A glutamate near the start of a helix stands out on this surface of the target, a sequence annotated as the molecular chaperone GroEL from an unclassified Roseovarius and possibly a single domain of it. An aspartate follows the glutamate, and around this acidic pair lie the valine, alanine, proline and leucine side chains of two helices. The binder is a nanobody, and both chains are numbered sequentially, without an antibody numbering scheme. All complexes described here are models, and the binding outcomes are predicted from them, not measured.

Target sequence: MSNALNGFFDAWSETDPAGQLILIAKAVAKNARYADPRTDGVEGVEDIAAYVAQFAQMAPGATAEVIASETRDGVTRATVRFAMPGGMEQLGQYFAETDAAGLLTRIVGFKGTGGE

Starting nanobody: EVQLVESGGGLVQPGGSLRLSCAASGRTENLVFMAWFRQAPGQEREFVAGIRLRFNRKLYADSVRGRFTNSRDNSKNTLYLQMNSLRAEDTAVYYCAAFTLLDGDNPNELDVEVYWGQGTLVTVSS

The predicted pose of the binder on its target:
């Protein structure tokens, strides 16, 4: 679980769109679904990789790191730190599910930490 | 299997232009991404420009944005790179790459396969 989720967010730190595609393909199931506040939902390896590439172009040099996670009954809650080159940081809360092989099947992100 | 053949490299003065071509053949039905990479002597291969075939989304490295334009001829499976305002630091071997998504060993897994061309040399020299 944590390896796939960490690998998923490594793609968000990658500047090379080919590297993003490779990292996403390793982390998610073929029909995985991703959602966050800026998208109604993206399905599949190709479209998720394209969404990540769009983020990288809008926020060049940004990185993403899972700084805390816990898993219960097959659902992982993770805190992700997004860092911008200018020193600004933002936190997000992500909820993720995996299949039996450990590939991510659903990832839903929220801005902030949920009322902290 | 995908075969890629690059052409269009050569010697050009700073400020000049070149157009690179990459013809793809073989089993092209699973292609999802085509791109140009370059490698200067003593450097790692780096991404230059690419096109996601679904919706023809064009992507560029920061170092070439505004100077290079990539495009694709769907009827000929050919990727082009128009290189304008060339600089000495653009000197490199330019490679075409094609990326496919194929079923992996597990039912829900996709694997990326990457195919490379032979490269074409671009030299920018006064």
């Amino acid at each position: 679980m944590s390896n796939a989720l960490n690998g998923f967010f490594d793609a968000w730190s990658e500047t090379d769109p080919a590297g993003q595609l490779i990292l996403i393909a390793k982390a998610v199931a073929k029909n995985a679904r991703y959602a966050d506040p800026r998208t109604d939902g993206v399905e599949g390896v190709e479209d998720i990789a394209a969404y990540v590439a769009q983020f990288a172009q809008m926020a060049p040099g940004a990185t993403a790191e899972v700084i805390a996670s816990e898993t219960r009954d097959g659902v992982t809650r993770a805190t992700v730190r997004f860092a911008m080159p200018g020193g600004m940081e933002q936190l997000g809360q992500y909820f993720a599910e995996t299949d039996a092989a450990g590939l991510l099947t659903r990832i839903v992100g929220f801005k902030g930490t949920g009322g902290e | 299997e995908v075969q890629l053949v690059e052409s269009g490299g050569g010697l050009v003065q700073p400020g000049g232009s070149l157009r690179l071509s990459c013809a793809a053949s073989g089993r092209t039905e699973n292609l999802v991404f085509m791109a140009w990479f370059r490698q200067a002597p003593g450097q790692e291969r780096e991404f230059v420009a690419g096109i996601r075939l679904r919706f023809n989304r064009k992507l560029y490295a920061d170092s070439v944005r505004g100077r290079f334009t990539n495009s694709r001829d769907n009827s000929k499976n050919t990727l082009y790179l128009q290189m304008n305002s060339l600089r000495a630091e653009d000197t490199a071997v330019y490679y075409c790459a094609a990326f496919t998504l194929l079923d992996g060993d597990n039912p829900n897994e996709l694997d990326v396969e990457v195919y490379w061309g032979q490269g074409t040399l671009v030299t920018v020299s006064s």

In the starting model, binder Val32, Arg54 and Leu101 surround that glutamate, target Glu46, and the arginine forms a salt bridge with target Asp47. Binder Phe33, Phe99 and Val112 cover a nonpolar patch made of target Pro17, Ala18, Leu21 and Ile22, while the CDR3 backbone hydrogen-bonds to Lys30 in a target loop. Each round edits the template, meaning the best design so far, and is judged against it.

Round 1 makes V32T/L59I/L101A/N108V, and the variant is predicted to bind far worse. In the template, Val32 of CDR1 rests against target Glu46, Leu59 of CDR2 against target Pro17 and Gln57, and Leu101 of CDR3 against target Val45 and Glu46. Binder Asn108 shares a backbone hydrogen bond with target Lys30. The variant cannot be placed reliably on the target, so its contacts are unknown. Cutting a packed leucine back to alanine is a plausible cost, but the four edits cannot be separated here.

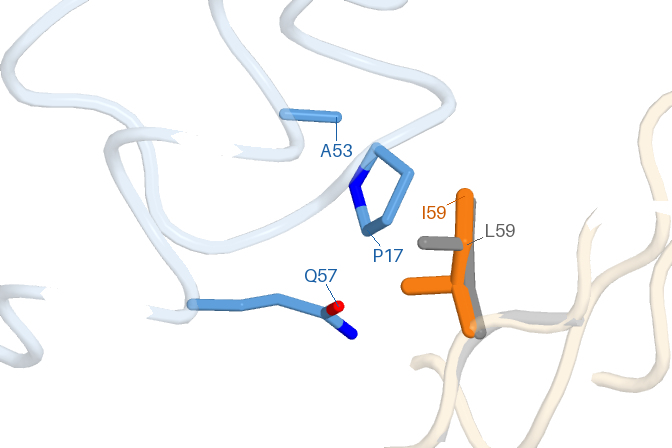
The L59I edit laid onto the template's pose, with the old side chain in gray, the new one in orange, and target Pro17, Ala53 and Gln57 in blue. Only one of the repeated predictions is pictured each time, with dashes for its possible hydrogen bonds; the discussion ignores those that don't recur across predictions.

In round 2, L59G/N106P/E109L/V112L is predicted to destabilize the complex severely. Again no dependable binding geometry emerges. Glycine removes the side chain with which binder Leu59 meets target Pro17 and Gln57. The other edits fall in CDR3, where Asn106 grazes target Ala101, Glu109 lies against target Leu103, and Val112 contacts target Leu21 and Ile22. Lost packing or a loop reshaped by proline could each contribute, and the starting design remains the template.

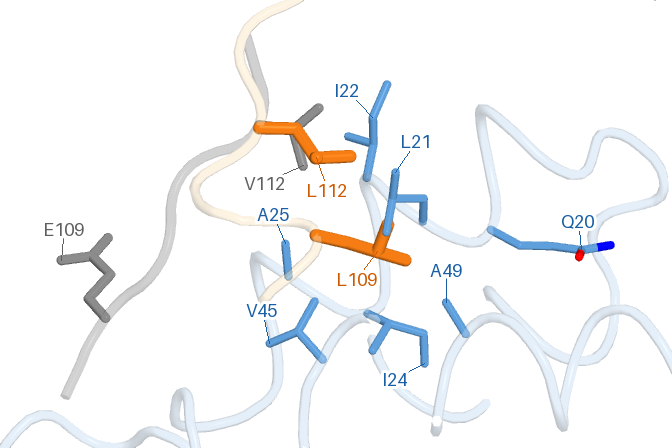
E109L and V112L laid onto the template's pose, with target residues including Leu21, Ile22, Ala25 and Val45.

Round 3 makes the single edit L102V, which is predicted to improve binding. Neither leucine nor valine at this CDR3 position keeps a steady contact with the target, so the contacts do not explain the gain. A β-branched residue restricts the backbone and might steady the loop beside binder Leu101, although that is conjecture. Val102 is carried forward in the new template.

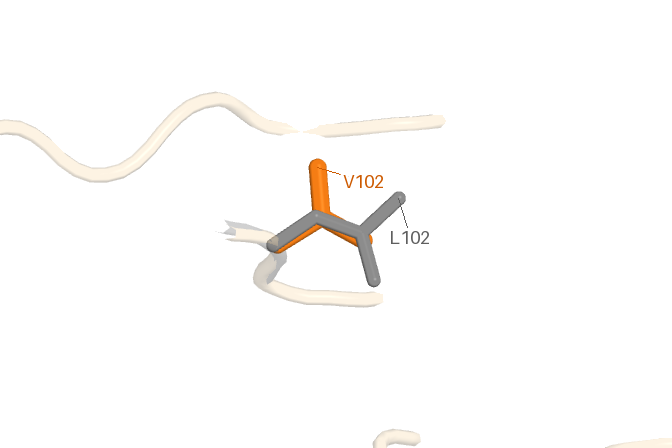
The L102V edit, with no target residue near enough to be drawn.

With R54L/F99W, the round 4 variant is expected to be a much weaker binder. Binder Arg54 in CDR2 lies against target Glu46 and Asp47 and pairs its charge with the aspartate, whereas leucine retains only the contact with Glu46. Tryptophan at binder position 99 meets the same target residues as phenylalanine, Ala18 and Leu21. A hydrogen bond from framework Arg65 to target Gln57 also disappears. Removing a positive charge beside two carboxylates is a likely penalty, though the bulkier ring may share the blame.

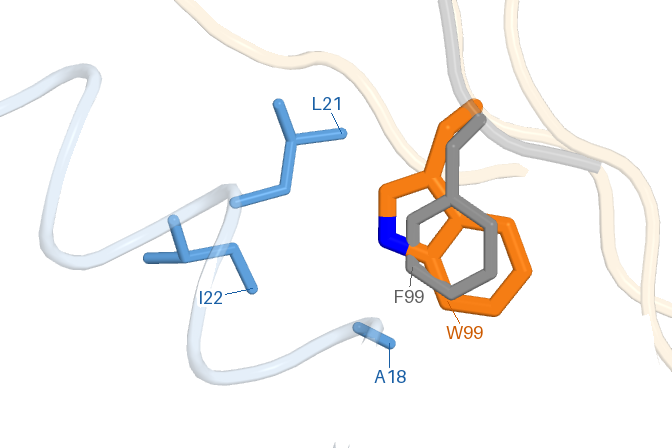
The F99W edit beside target Ala18, Leu21 and Ile22.

Round 5 introduces F99A/L101I and is inferior by the score. Where binder Phe99 covers target Ala18 and Leu21, alanine only brushes Leu21. Isoleucine at binder position 101 keeps target Glu46 but loses Val45. New contacts appear elsewhere: binder Phe37 meets target Asp16, binder Arg52 hydrogen-bonds to the backbone of target Ala49, and the backbone of binder Tyr60 bonds to target Gln57. These apparently fail to make up for the thinner nonpolar packing in CDR3.

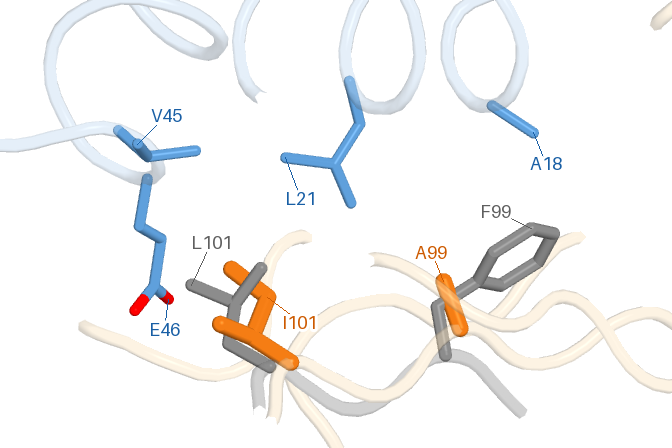
F99A and L101I with target Ala18, Leu21, Val45 and Glu46.

The edits of round 6, L59F/F99M/L101Y/L110F, are predicted to impair binding greatly. The old contacts nevertheless survive, and others join them. Binder Phe59 adds target Ala53, binder Met99 adds target Ile22, and binder Tyr101 adds target Leu21 and a hydrogen bond to the backbone of Glu46. Binder Phe110 sits against target Lys30 and Val45 as leucine does, and framework Phe37 reaches target Asp16. The contacts do not account for the result. Several new rings may crowd the interface, since touching more residues need not mean fitting them better.

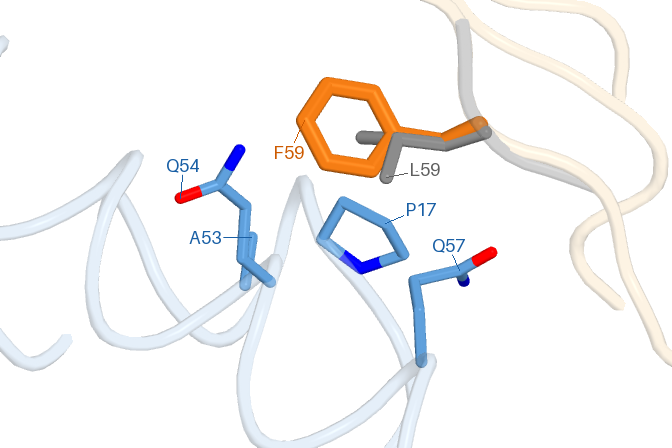
The L59F edit with target Pro17, Ala53, Gln54 and Gln57.

Round 7 tests R57V alone, and predicted binding is about unchanged. Binder Arg57 in CDR2 only skims target Ala50 and Gln54, and valine keeps a marginal contact with the latter. The backbone of binder Tyr60 gains a hydrogen bond to target Gln57. The arginine's charge and length seem to contribute little at this edge of the interface, and the edit is not retained.

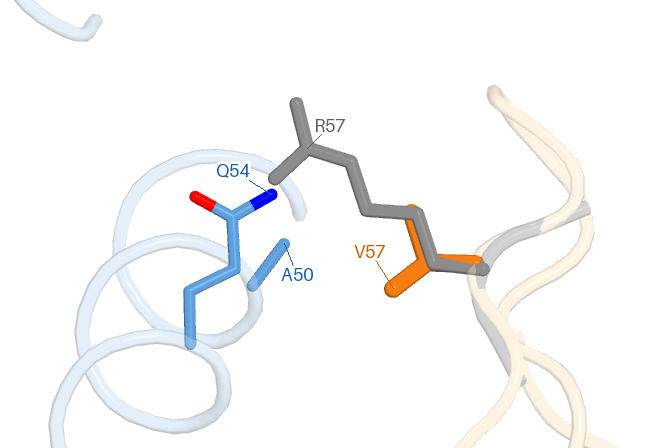
The R57V edit near target Ala50 and Gln54.

In round 8, F33W/R54W/R57S/N106D gives a design that is far inferior by the score. Tryptophan at binder position 33 keeps target Pro17 but gives up Ala18. At binder position 54 it makes no lasting contact, so both the salt bridge and the packing against the acidic pair are gone. Binder Ser57 loses touch with the target, and binder Asp106 remains at the fringe of target Ala101. Binder Arg52 now packs and forms a salt bridge with target Glu46, without rescuing the design. As in round 4, the result suggests that binder Arg54 matters, although neither round isolates it.

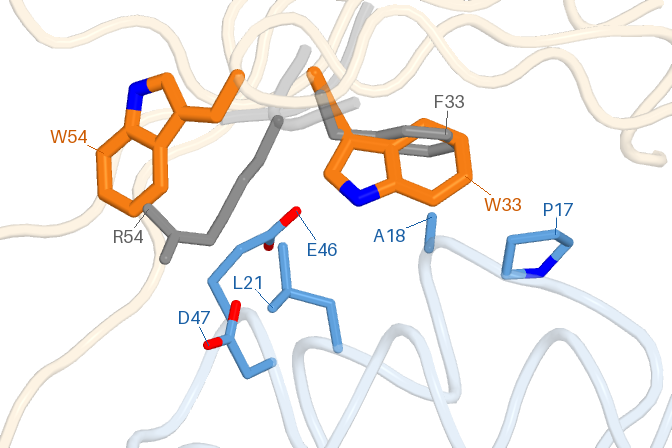
F33W and R54W with target Pro17, Ala18, Leu21, Glu46 and Asp47.

Round 9 brings N108E/V112I, and the variant is predicted to bind worse. Binder position 108 keeps its main-chain hydrogen bond with target Lys30, and binder Ile112 extends the valine's contacts with target Leu21 and Ile22 to Ala25. The bond between binder Arg65 and target Gln57 is lost. The local contacts offer no clear cause, though the distant loss could reflect a small shift of the whole nanobody.

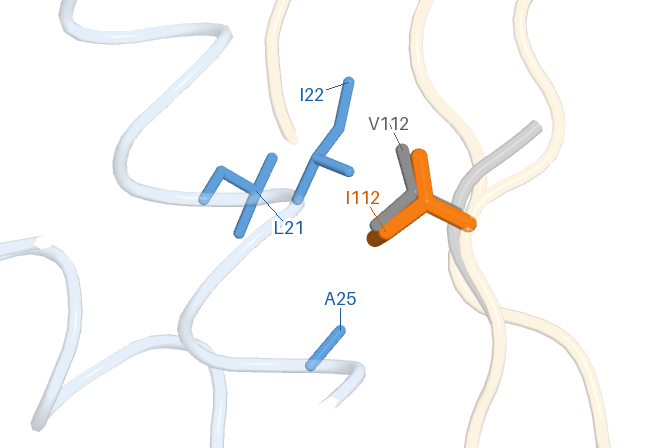
The V112I edit with target Leu21, Ile22 and Ala25.

L101S, the only edit in round 10, is predicted to destabilize the complex strongly. Binder Leu101 lies against target Val45 and Glu46, and with serine in its place the model settles on no reliable arrangement. Here the loss can be assigned to one position. A small polar side chain presumably cannot cover the valine and the aliphatic stem of the glutamate, and a similar loss of bulk may have contributed with alanine in round 1.

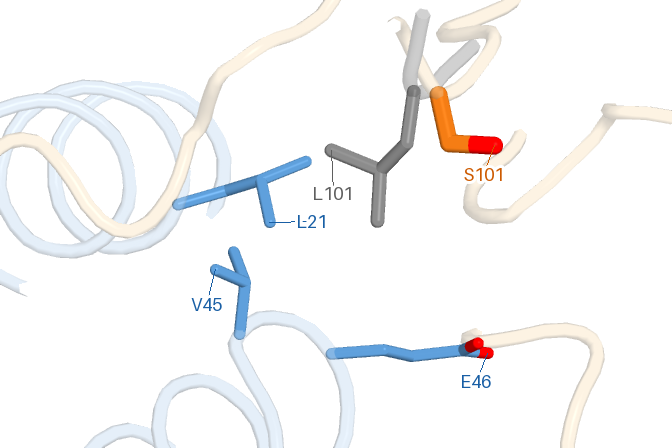
L101S laid onto the template's pose, with target Leu21, Val45 and Glu46.

Round 11 combines N56G/P107E and is about level with the template by the score. Binder position 56 has no persistent target contact as asparagine or as glycine. Binder position 107 hydrogen-bonds to target Lys30 through its backbone, which glutamate can offer as well as proline. The backbone bond from binder Tyr60 to target Gln57 appears again without evident benefit, and neither edit is kept.

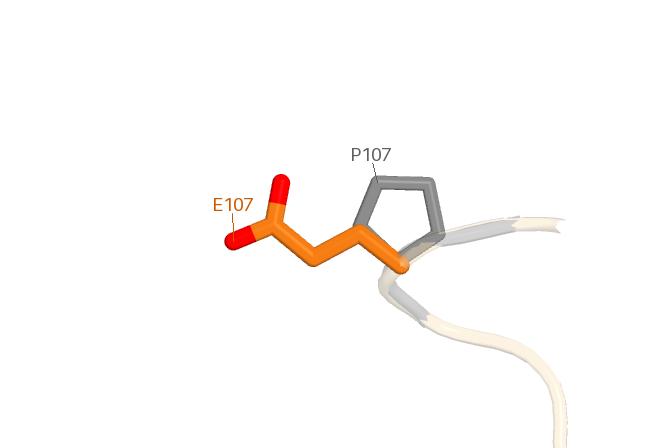
The P107E edit in round 11, with no target residue close enough to show.

Round 12 makes P107E by itself, again with no appreciable change in predicted binding. The backbone hydrogen bond to target Lys30 persists. Together with the previous round, this indicates that N56G and P107E are each roughly neutral, with no sign of opposing effects that cancel. The template is still the round 3 design.

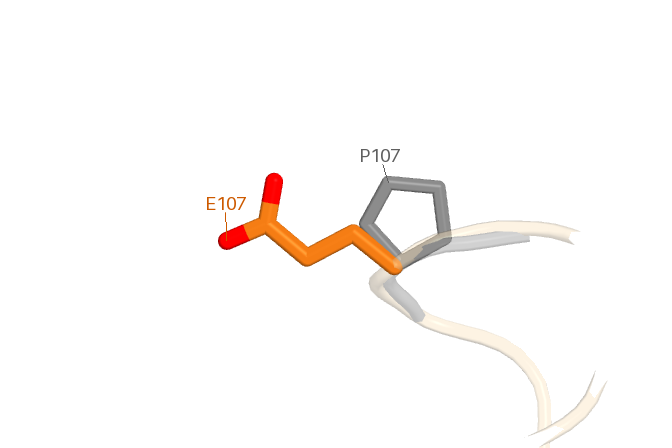
P107E as a lone edit, with no target residue within drawing range.

In round 13, R52L/R57W yields what is expected to be a stronger binder. Leucine at binder position 52 keeps the arginine's contact with target Ala50, while binder Trp57 settles against target Ala50 and Gln54, which the old side chain hardly reaches. Nearby, binder Arg54 gains a salt bridge with target Glu46, and binder Phe55 comes to rest on target Asp47 and Ala50. This alanine-rich helix face probably suits nonpolar side chains better than charged ones, although neither edit can be credited alone. Both enter the template.

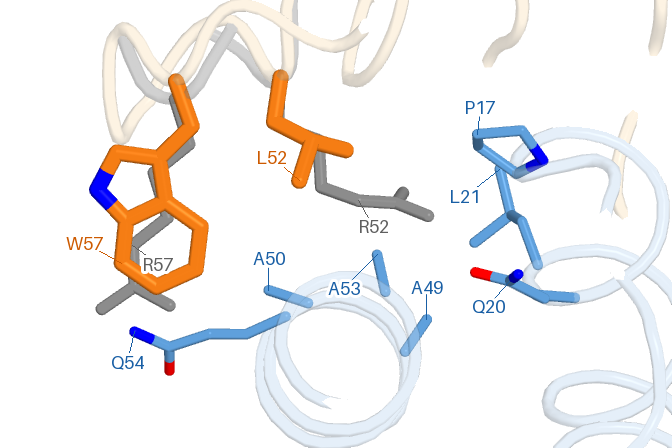
R52L and R57W with target residues including Pro17, Leu21, Ala49, Ala50, Ala53 and Gln54.

Round 14 applies V32A/F33L/L52F/W57V, which is predicted to stabilize the complex. Binder Phe52 reaches beyond target Ala50 to Pro17, Leu21 and Ala49, spanning both helices. Binder Leu33 keeps target Pro17 and Ala18 and adds Leu21. Despite their smaller size, binder Ala32 still meets target Glu46, and binder Val57 still meets target Ala50 and Gln54. The backbones of binder Leu53 and Arg54 now hydrogen-bond to target Glu46, and binder Leu59 adds target Ala53, while binder Phe55 leaves target Ala50. One reading is that smaller neighbors make room for the new ring and let CDR2 sit closer. The four edits are carried forward together, their separate effects unresolved.

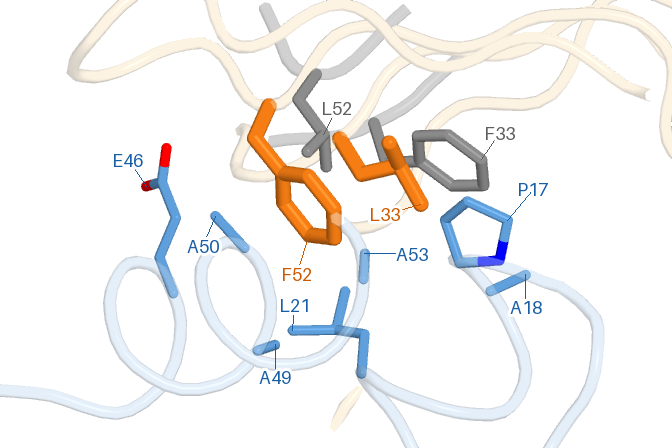
L52F and F33L with target Pro17, Ala18, Leu21, Glu46, Ala49, Ala50 and Ala53.

F55T, in round 15, is predicted to leave binding much as it is. Binder Phe55 leans on target Asp47, whereas threonine makes only glancing contact with target Glu46, Asp47 and Ala50. Binder Phe52 picks up target Ala53, and binder Arg54 packs against target Glu46. Either the lost ring contributes little or these adjustments compensate for it, and the template stands.

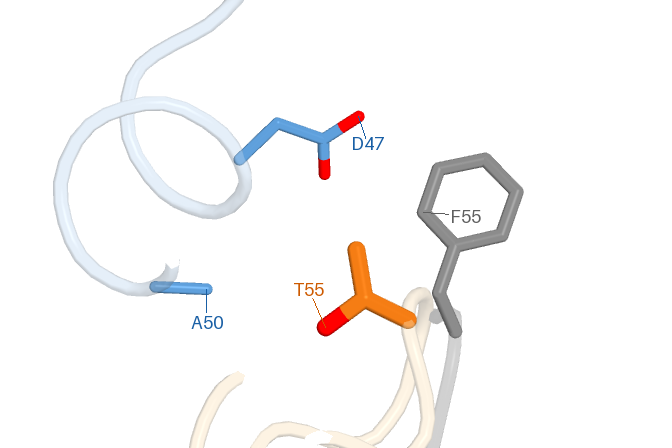
The F55T edit beside target Asp47 and Ala50.

Round 16 makes F55H/V57L, and the variant is expected to be a comparable binder. Binder His55 hydrogen-bonds to target Asp47 and contacts Glu46 and Ala50, while binder Leu57 keeps the valine's partners, target Ala50 and Gln54. Binder Phe52 trades target Leu21 for Ala53. Binder Arg54 gains packing against target Glu46, but its backbone and that of binder Leu53 lose their hydrogen bonds to this glutamate. Gains and losses appear to balance, and the edits are not adopted.

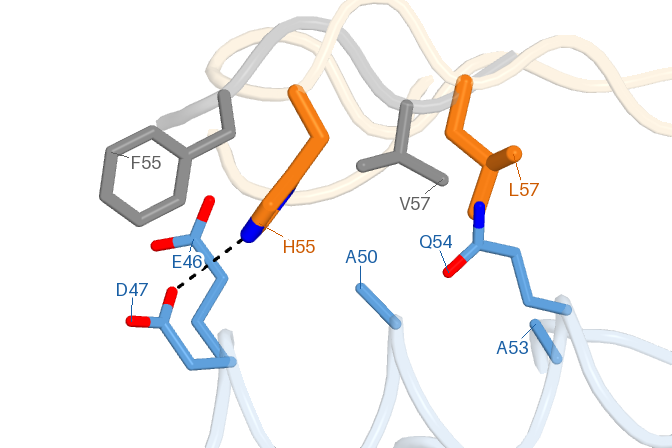
F55H and V57L with target Glu46, Asp47, Ala50, Ala53 and Gln54.

In round 17, L101F/P107F is roughly equivalent to the template by the score. Binder Phe101 preserves the leucine's contacts with target Val45 and Glu46 and adds Leu21. Binder Phe107 only brushes target Lys30, without the backbone hydrogen bond that proline makes. Binder position 101 thus seems able to hold a larger nonpolar side chain, although opposing effects of the two edits cannot be excluded. The template is unchanged.

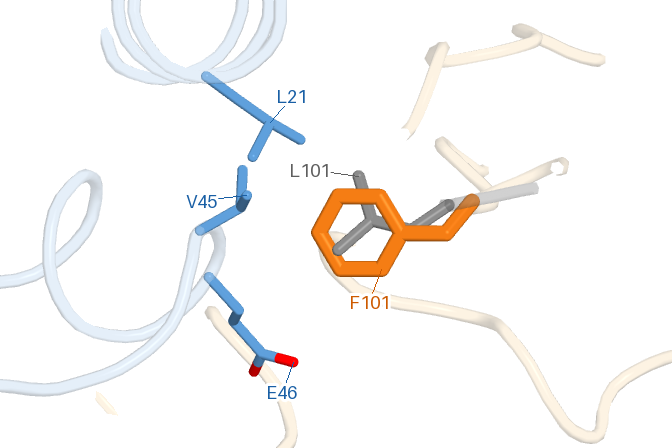
The L101F edit with target Leu21, Val45 and Glu46.

The best design overall is that of round 14, which differs from the start by V32A/F33L/R52F/R57V/L102V. It is predicted to bind far better than the starting nanobody, and its interface is modeled with confidence.

Final nanobody: EVQLVESGGGLVQPGGSLRLSCAASGRTENLALMAWFRQAPGQEREFVAGIFLRFNVKLYADSVRGRFTNSRDNSKNTLYLQMNSLRAEDTAVYYCAAFTLVDGDNPNELDVEVYWGQGTLVTVSS

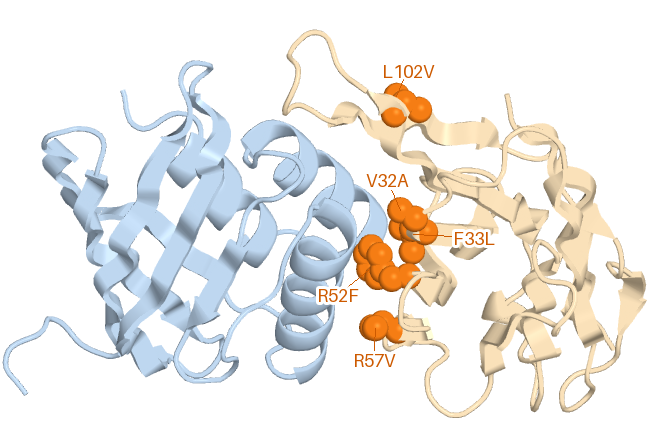
The whole final complex, with the target in pale blue, the binder in pale orange, and the side chains that differ from the start as orange spheres.

Against this target, the predictions favor a nonpolar surface fitted across both helices, with a positive charge at the acidic pair. The clearest requirement is a sizable hydrophobic side chain at binder position 101, over target Val45 and Glu46: leucine serves, phenylalanine appears tolerated, and serine is heavily penalized. Binder Arg54, paired with target Glu46 and Asp47, is also favored, as are binder Phe99 and Val112 around target Leu21 and binder Leu59 at target Pro17. Every variant replacing one of these four is predicted to bind worse, though always with other edits present. Along the target's Ala50 face, the preferred combination is binder Phe52 flanked by the more compact Ala32, Leu33 and Val57. Valine is favored over leucine at binder position 102 despite making no steady contact.

Binder positions 55, 56, 57 and 107 accept varied side chains with little predicted effect, and the hydrogen bonds to target Lys30 come from the CDR3 backbone. The predictions argue against stripping nonpolar bulk from the CDR3 contacts, giving up the arginine at the acidic pair, or enlarging several already packed side chains at once.